Side-chain chemistry of a nanobody interface with an Apple domain protein

A surface that mixes acidic, basic and nonpolar side chains poses a difficult chemical problem. A binder must cover the nonpolar groups while compensating each polar group that it takes away from water, and a charge that suits one neighbor may repel the next. The site considered here, on an Apple domain-containing protein from Pseudomonadota, is of this kind, with glutamates and lysines lying close to hydrophobic residues across strands and a helix.

The target sequence, which may be one domain of the protein, is: MIKTFKYSILGALLITIPAFSADMVFEKKENILLKGKISTVKTSKKFRNLEACQALCESRSSCAAFTLDTSKGSCTILKNVSKEVSSSNATSGIKQ

The starting binder is a nanobody of 122 residues: EVQLVESGGGVVQPGGSLRLSCAASGFRFSLFDMYWYRQAAGIERELIASISSLGSTKYVDSVKGRFTISRDNSENTMYLQMNSLRAEDTGLYYCARHVLVASSSGGPYTYWGQGTLVTVSS

Backbone model:
Amino acid sequence: MIKTFKYSILGALLITIPAFSADMVFEKKENILLKGKISTVKTSKKFRNLEACQALCESRSSCAAFTLDTSKGSCTILKNVSKEVSSSNATSGIKQ
Amino acid sequence: EVQLVESGGGVVQPGGSLRLSCAASGFRFSLFDMYWYRQAAGIERELIASISSLGSTKYVDSVKGRFTISRDNSENTMYLQMNSLRAEDTGLYYCARHVLVASSSGGPYTYWGQGTLVTVSS
Repeated sequence: MIKTFKYSILGALLITIPAFSADMVFEKKENILLKGKISTVKTSKKFRNLEACQALCESRSSCAAFTLDTSKGSCTILKNVSKEVSSSNATSGIKQ
Repeated sequence: EVQLVESGGGVVQPGGSLRLSCAASGFRFSLFDMYWYRQAAGIERELIASISSLGSTKYVDSVKGRFTISRDNSENTMYLQMNSLRAEDTGLYYCARHVLVASSSGGPYTYWGQGTLVTVSS
């Protein structure tokens, strides 16, 4: 009759603290429309929100910045930024 | 770790001056626009001044001509010079950095300092 030892090696509880390991951080520009070399303009409903417009820029290594313009219903992907313009209907991000 | 640490708050009489500092660490300070907010008791934080990465400044009307925002990129520090202080300038003063983190992680995010208290009273 073999008694099983109840002693398992109790591994230390590893509390992994989530870290932001992504290199991709944008400077947020509220009420700013960016001008520069345009890569792509998306006008479909799918891209008329900040999350989708940002994600499009994230998916492209050549994207330096984006502008979401809610008055025109457009997400503009830029290869560079040459100018910032005040626009109450725009939110932009500059990739850092 | 991103940190913003405000200092320079205190008690002053109306008409007095204070200089606030915001010491920044954990990010490339020179690449970001920076912001001063203030919060009076029972009110939401309000933006009062901003300075772009290139040094361009903006102010709300209630502080124009009295407050001056500046930055020293070599010291990773932003400043707010407050002159002609009024009782309504009383509150907690915060520096802030606005970013968009990866869209899968929630997108918009603001880094705040812990604030420095300014009290303007006679």

Residues are numbered sequentially along each chain, without an antibody numbering scheme. Every complex described is a computed model, and every binding outcome is a prediction drawn from such models, not a measurement.

The starting nanobody engages the target through its first and third complementarity-determining loops, CDR1 and CDR3. In CDR1, F32 and D33 lie against target E27, K29 and Q96. In CDR3, H98 and L100 pair their backbones with a target strand, while V101 and S103 reach the helix. Each design is made from the current lead, the best design so far, which is initially this starting sequence.

The first design, S103R, replaces a CDR3 serine that rests against target Q54 and hydrogen bonds to E58 through both backbone and side chain. Carrying S103R, the binder is predicted to interact more weakly with the target than the current lead does. No reliable bound arrangement emerges. Although arginine could in principle pair with glutamate, it is probably too long to reproduce the serine's close hydrogen bonding.

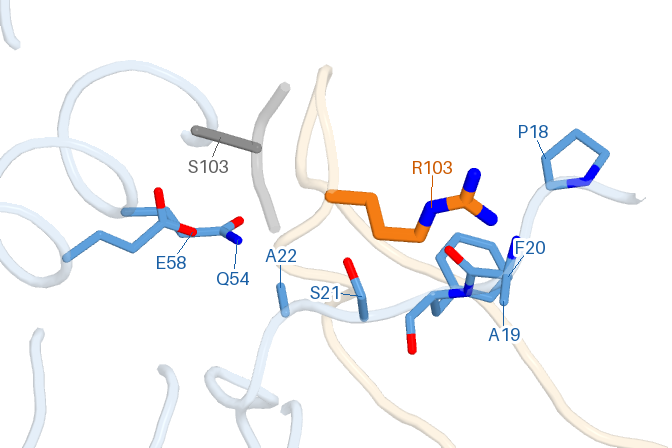
S103R is overlaid on the earlier pose near target F20, Q54 and E58, with the old side chain gray, the new one orange and target residues blue. Only one of the repeated predictions is pictured each time, with dashes for its possible hydrogen bonds; some don't hold up in repeat predictions, and the text doesn't count them.

F32K puts lysine in place of the CDR1 ring that lies against target E27 and Q96. Taken alone, this variant is expected to bind less tightly than the current lead. Its placement is uncertain, but the result suggests that a possible charge pair with E27 is a poor exchange for a broad nonpolar face.

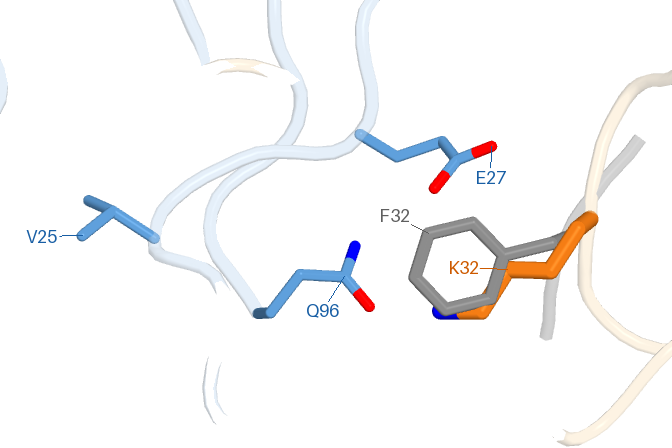
F32K is shown with target V25, E27 and Q96.

V101L enlarges a CDR3 residue whose backbone hydrogen bonds to target Q54. Once V101L is in the sequence, predicted affinity is about unchanged. Leucine keeps that bond, although binder S103 loses its packing against Q54. A main-chain contact plausibly tolerates this modest change of side chain, and without a gain the replacement is not retained.

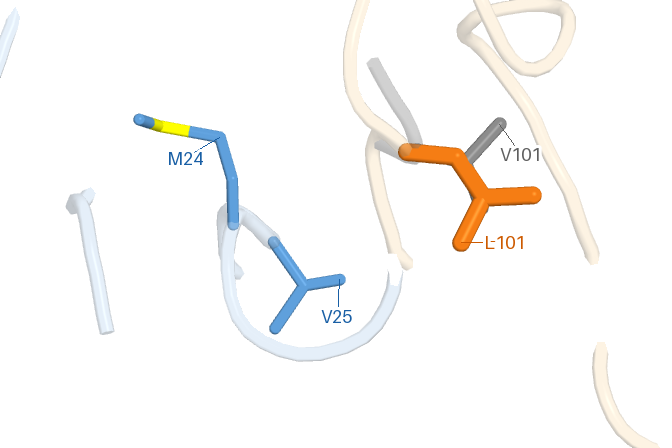
V101L is shown beside target M24 and V25.

D33T removes a CDR1 aspartate that forms a salt bridge with target K29 and a backbone hydrogen bond to E27, lying against both despite sharing the charge of E27. Computed affinity following D33T turns out far lower. The model cannot place this binder with confidence. Threonine may give up the salt bridge without supplying a useful polar contact in return, and its branched shape may also fit poorly.

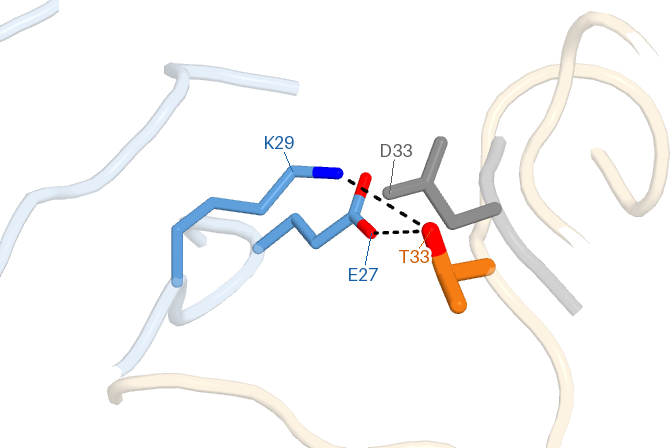
D33T is shown with target E27 and K29.

F32L+D33T+V101R+S105G alters both CDR1 residues that meet target E27, the valine bonded to target Q54, and a CDR3 serine that grazes target F20. Carrying these replacements, the binder forms a modelled interaction weaker than that of the current lead. Its contacts are unresolved. The loss is smaller than with D33T alone, but nothing shows which accompanying change softens it.

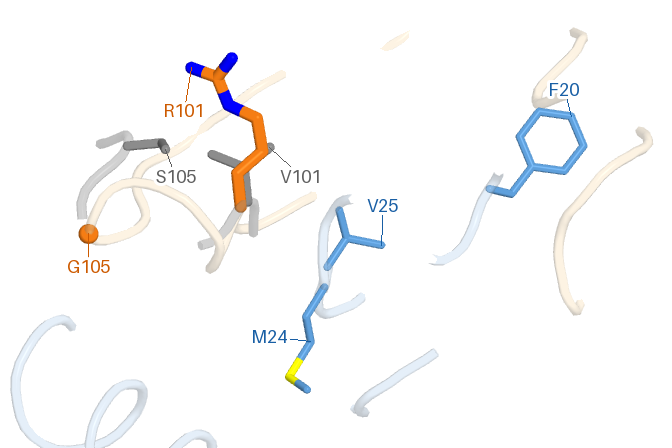
V101R and S105G are shown with target F20, M24 and V25.

H98R changes a CDR3 residue that pairs backbone to backbone with target K28. On its own, the variant is predicted to bind far less tightly than the current lead. It has no dependable pose, and the backbone bond alone does not explain the loss. One possibility is that a long, positive side chain is unwelcome near target K28 and K29.

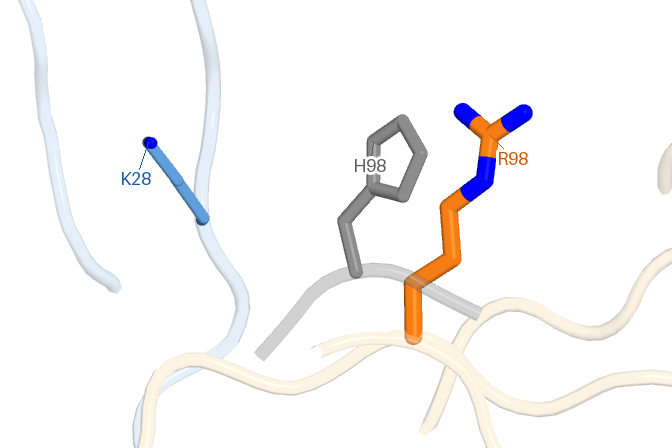
H98R is shown beside target K28.

V99W+A102K+S105F+P108Y enlarges four CDR3 residues. V99 packs against target V25, whereas the others make only glancing contact: A102 with target M24, Q54 and E58, S105 with target F20, and P108 with target K28 and L50. Once these replacements are in the sequence, expected affinity is far lower. No trustworthy complex results. The added bulk may crowd or reshape the loop, although no single replacement can be blamed.

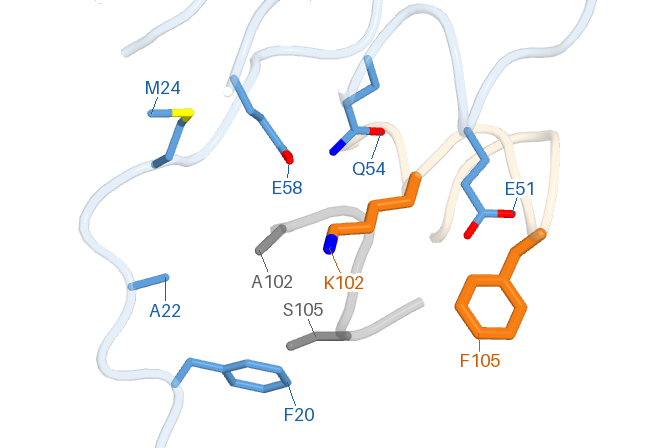
A102K and S105F are overlaid on the earlier pose near target F20, M24, Q54 and E58.

L31S shortens a CDR1 leucine that only brushes target E27 and Q96. Predicted affinity following L31S turns out essentially unchanged, and the lead stays as it is. Serine makes the same marginal contacts, which suggests that the leucine's hydrophobic surface contributes little.

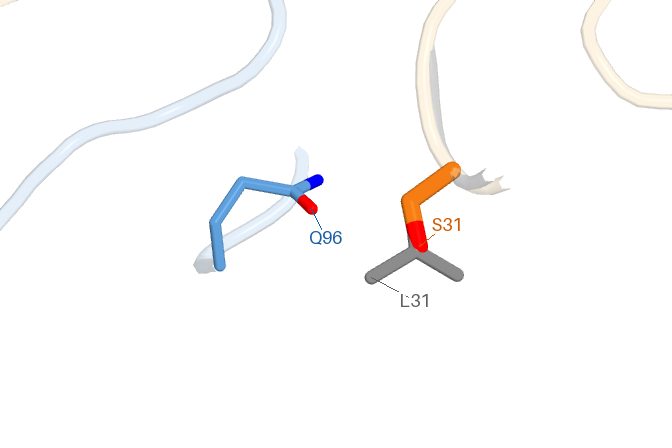
L31S is shown near target Q96, with the old binder overlaid on the new pose.

V101Y places an aromatic ring at the position whose backbone bonds to target Q54. Carrying V101Y, the binder has a far weaker computed interaction than the current lead. Its position on the target is unsettled. Since leucine is tolerated here, the larger and more rigid tyrosine probably exceeds the available room.

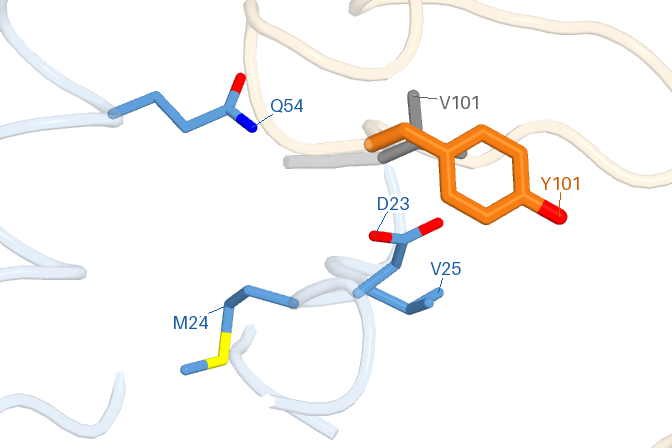
V101Y is shown with target D23, M24, V25 and Q54.

R28K exchanges one positive side chain for another at a CDR1 position in slight contact with target Q96. Taken alone, the variant may well bind as tightly as the current lead, according to the prediction. The new lysine has no persistent partner, consistent with a peripheral role for this position in the present pose. The lead keeps its arginine.

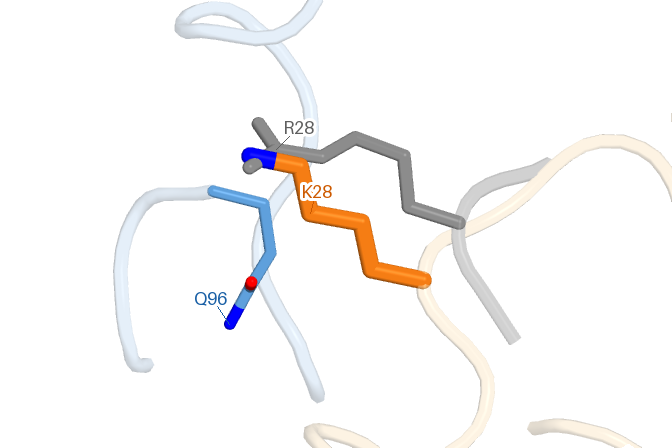
R28K is shown near target Q96.

F32L+V99I+L100Y+G107A includes binder L100, which pairs with the backbone of target F26 and nestles among F26, K28, L50, Q54 and F66. Of the other binder residues, F32 meets target E27 and Q96, V99 meets target V25, and G107 skims target Q54. With all four replacements in the sequence, modelled affinity is far lower. New contacts cannot be assigned. Tyrosine may be too large and polar for the leucine's pocket, though its effect is not isolated.

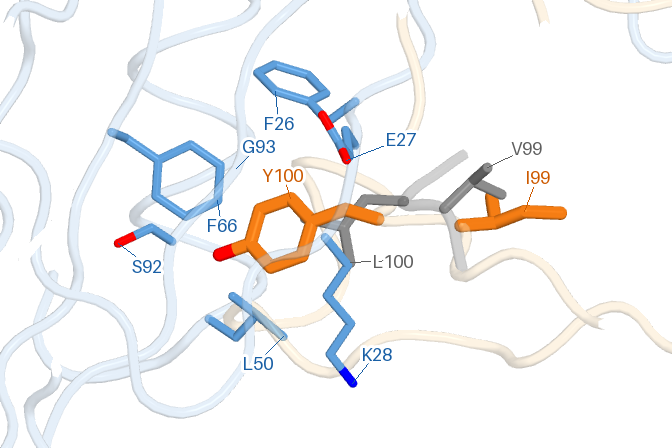
L100Y and V99I are overlaid on the earlier pose near target F26, K28, L50 and F66.

F32Y adds a hydroxyl to the ring that contacts target E27 and Q96. Expected affinity following F32Y turns out lower. The binding geometry is again uncertain. Together with F32K, this suggests that polar groups at the tip of this side chain cost more to take out of water than they recover at the interface.

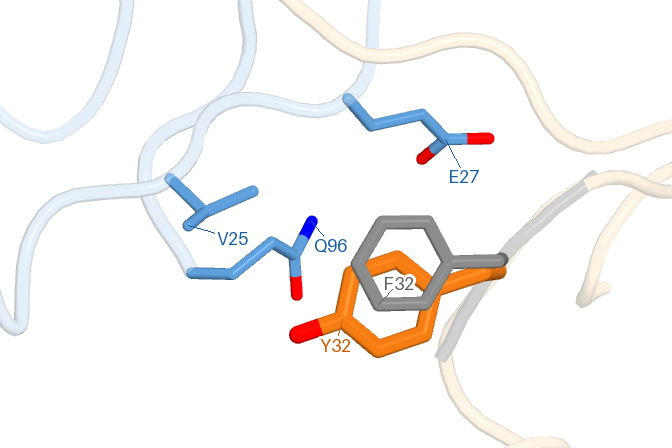
F32Y is overlaid on the earlier pose beside target V25, E27 and Q96.

L31H+D33N+V101T+A102K changes both loops. In CDR1 it replaces the leucine at the edge of target E27 and Q96 and the aspartate paired with target K29. In CDR3 it replaces the valine bonded to target Q54 and the alanine that grazes target M24, Q54 and E58. Carrying these replacements, the binder is predicted to interact more strongly with the target, and it becomes the current lead with all four carried forward.

The pose shifts. H31 makes a backbone hydrogen bond to target K29, and N33 bonds to the backbone of target E30. T101 keeps the bond to target Q54 and adds packing against A22 and D23, while K102 lies against target V25, which binder V99 leaves. Binder F32 gains contact with target M24, and binder Y35 and H98 both bond to target E30. A neutral amide at position 33 plausibly relieves repulsion from target E27 while offering a hydrogen bond donor with longer reach than threonine's, but the gain belongs to the combination.

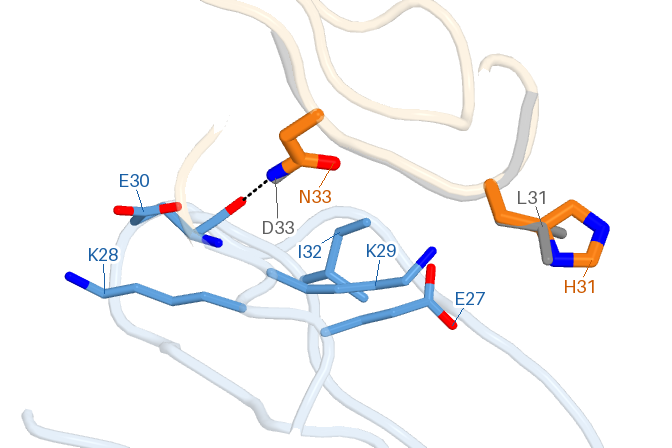
D33N and L31H are shown with target E27, K29 and E30, with the old binder overlaid on the new pose.

S56H+V99W+L100I+G107Q acts on this new arrangement, in which V99 rests on target M24 and L100 occupies its pocket while pairing with the backbones of target V25 and F26. Binder S56, in CDR2, and G107 lightly touch target S86 and Q54, respectively. This variant is expected to bind far less tightly than the current lead. It yields no credible pose. Bulk at position 99 or altered branching at position 100 could disturb the strand pairing, but the effects cannot be separated.

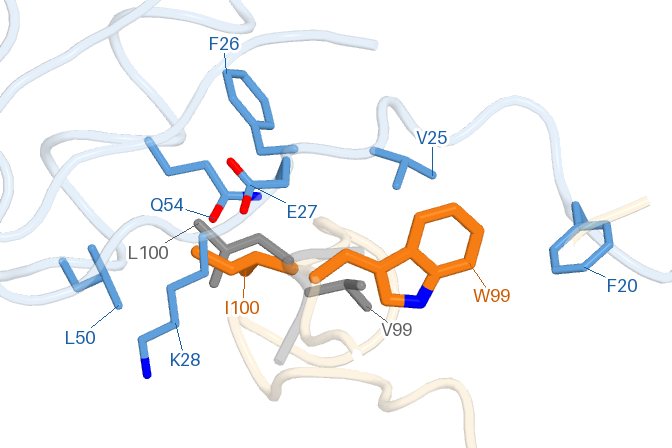
L100I and V99W are shown with target V25, F26, K28 and L50.

N33L+Y35R+S52G+V99I replaces two CDR1 residues that hydrogen bond to target E30, a CDR2 serine against target I32, and the valine on target M24. Once these changes are in the sequence, predicted affinity is far lower. The interface is no longer well defined. A leucine side chain cannot make the asparagine's hydrogen bond, which is one plausible cause among several.

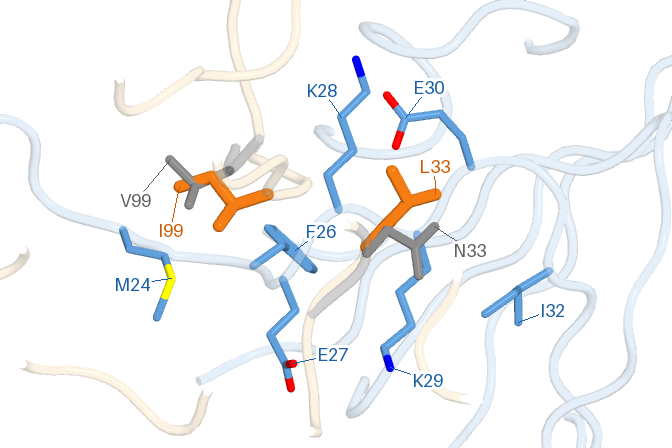
N33L and V99I are overlaid on the earlier pose near target M24, E30 and I32.

F32V+S52Q+V99L+Y109G changes four packing residues: F32 on target M24 and E27, S52 on target I32, V99 on target M24, and Y109 of CDR3 on target A22. Computed affinity following these replacements turns out lower.

V32 retains only target E27, L99 moves to target V25 and E27, and G109 has no stable contact. Q52 stays against target I32 and adds hydrogen bonds to target S86 and the N31 backbone, while binder R97 gains a salt bridge with target E27. However, binder L100 loses its backbone bond to target V25, and binder T101 and K102 lose their packing on target A22 and V25, respectively. The new polar contacts apparently fail to make up for lost aromatic packing and a loosened CDR3.

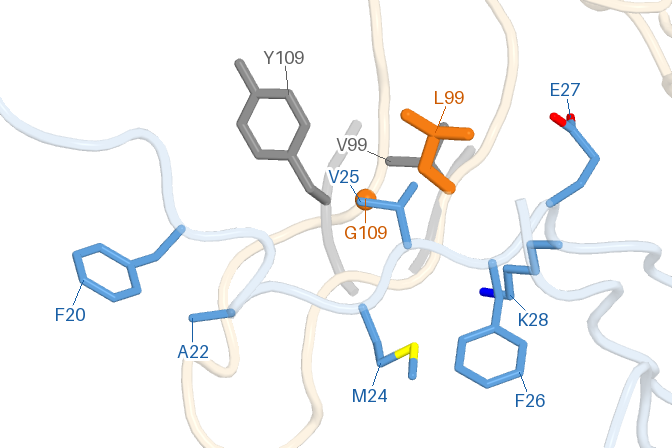
V99L and Y109G are shown with target A22, M24, V25 and E27.

Y35H puts a smaller ring in place of the CDR1 tyrosine that hydrogen bonds to target E30. Carrying Y35H, the binder forms a predicted interaction far stronger than that of the current lead, and the replacement is kept. Histidine itself scarcely reaches E30. Instead, binder N33 gains a hydrogen bond to that glutamate and binder R28 forms a salt bridge with target E27, while binder S53 loses a bond to target E84. The benefit therefore seems indirect, perhaps because the smaller ring lets CDR1 settle more favorably against the strand.

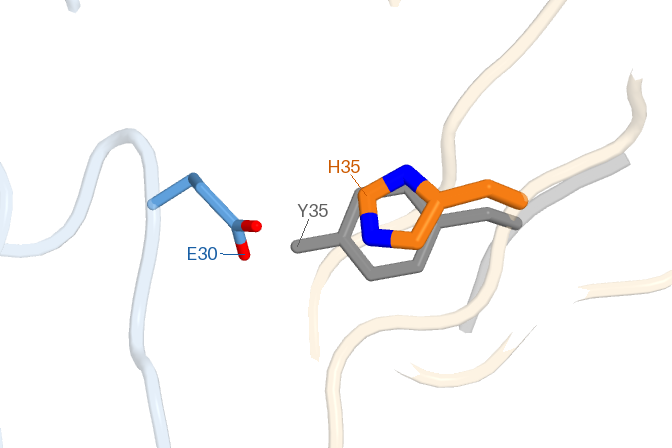
Y35H is shown beside target E30.

The best design overall is thus L31H+D33N+Y35H+V101T+A102K, which has a confidently modelled interface and is predicted to bind far more strongly than the starting nanobody. Its sequence is: EVQLVESGGGVVQPGGSLRLSCAASGFRFSHFNMHWYRQAAGIERELIASISSLGSTKYVDSVKGRFTISRDNSENTMYLQMNSLRAEDTGLYYCARHVLTKSSSGGPYTYWGQGTLVTVSS

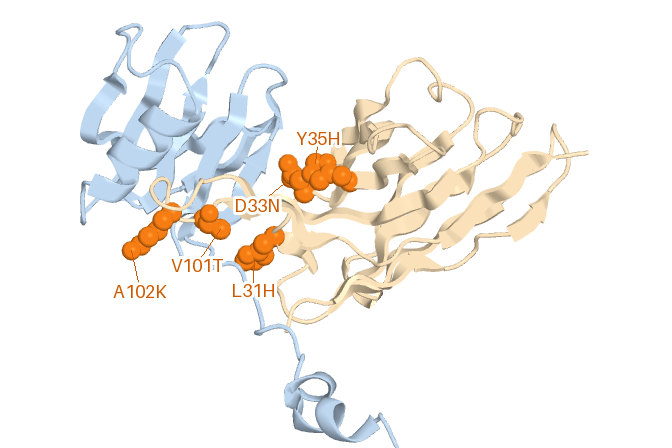
The whole final complex is shown with the target pale blue, the binder pale orange and side chains that differ from the start as orange spheres.

The predictions favor a binder whose CDR3 pairs with the target strand at V25 and F26 and places leucine, at position 100, among target F26, K28, L50, Q54 and F66. Beside it, binder V99 and the nonpolar ring of F32 cover target M24. Every design altering position 99 or 100 fares worse, though always with other replacements present. Position 101 suits a modest side chain, such as threonine, with its backbone bonded to target Q54, and position 103 suits a serine that bonds to target E58. Binder Y109 extends the packing to target A22, and binder L54 to target I32, E84 and V85.

Along the charged stretch of the target, the predictions favor mostly neutral hydrogen-bonding groups: binder H31 for target E27 and K29, and binder N33 and H98 for target E30, with binder R28 adding a salt bridge to E27. Histidine is strongly preferred to tyrosine at position 35 in this setting. The replacements to avoid, as judged singly in the starting nanobody, are lysine or tyrosine at 32, threonine at 33, arginine at 98 or 103, and tyrosine at 101. More generally, the models favor side chains that fit closely and preserve the strand pairing over added bulk or a positive charge placed merely near a glutamate.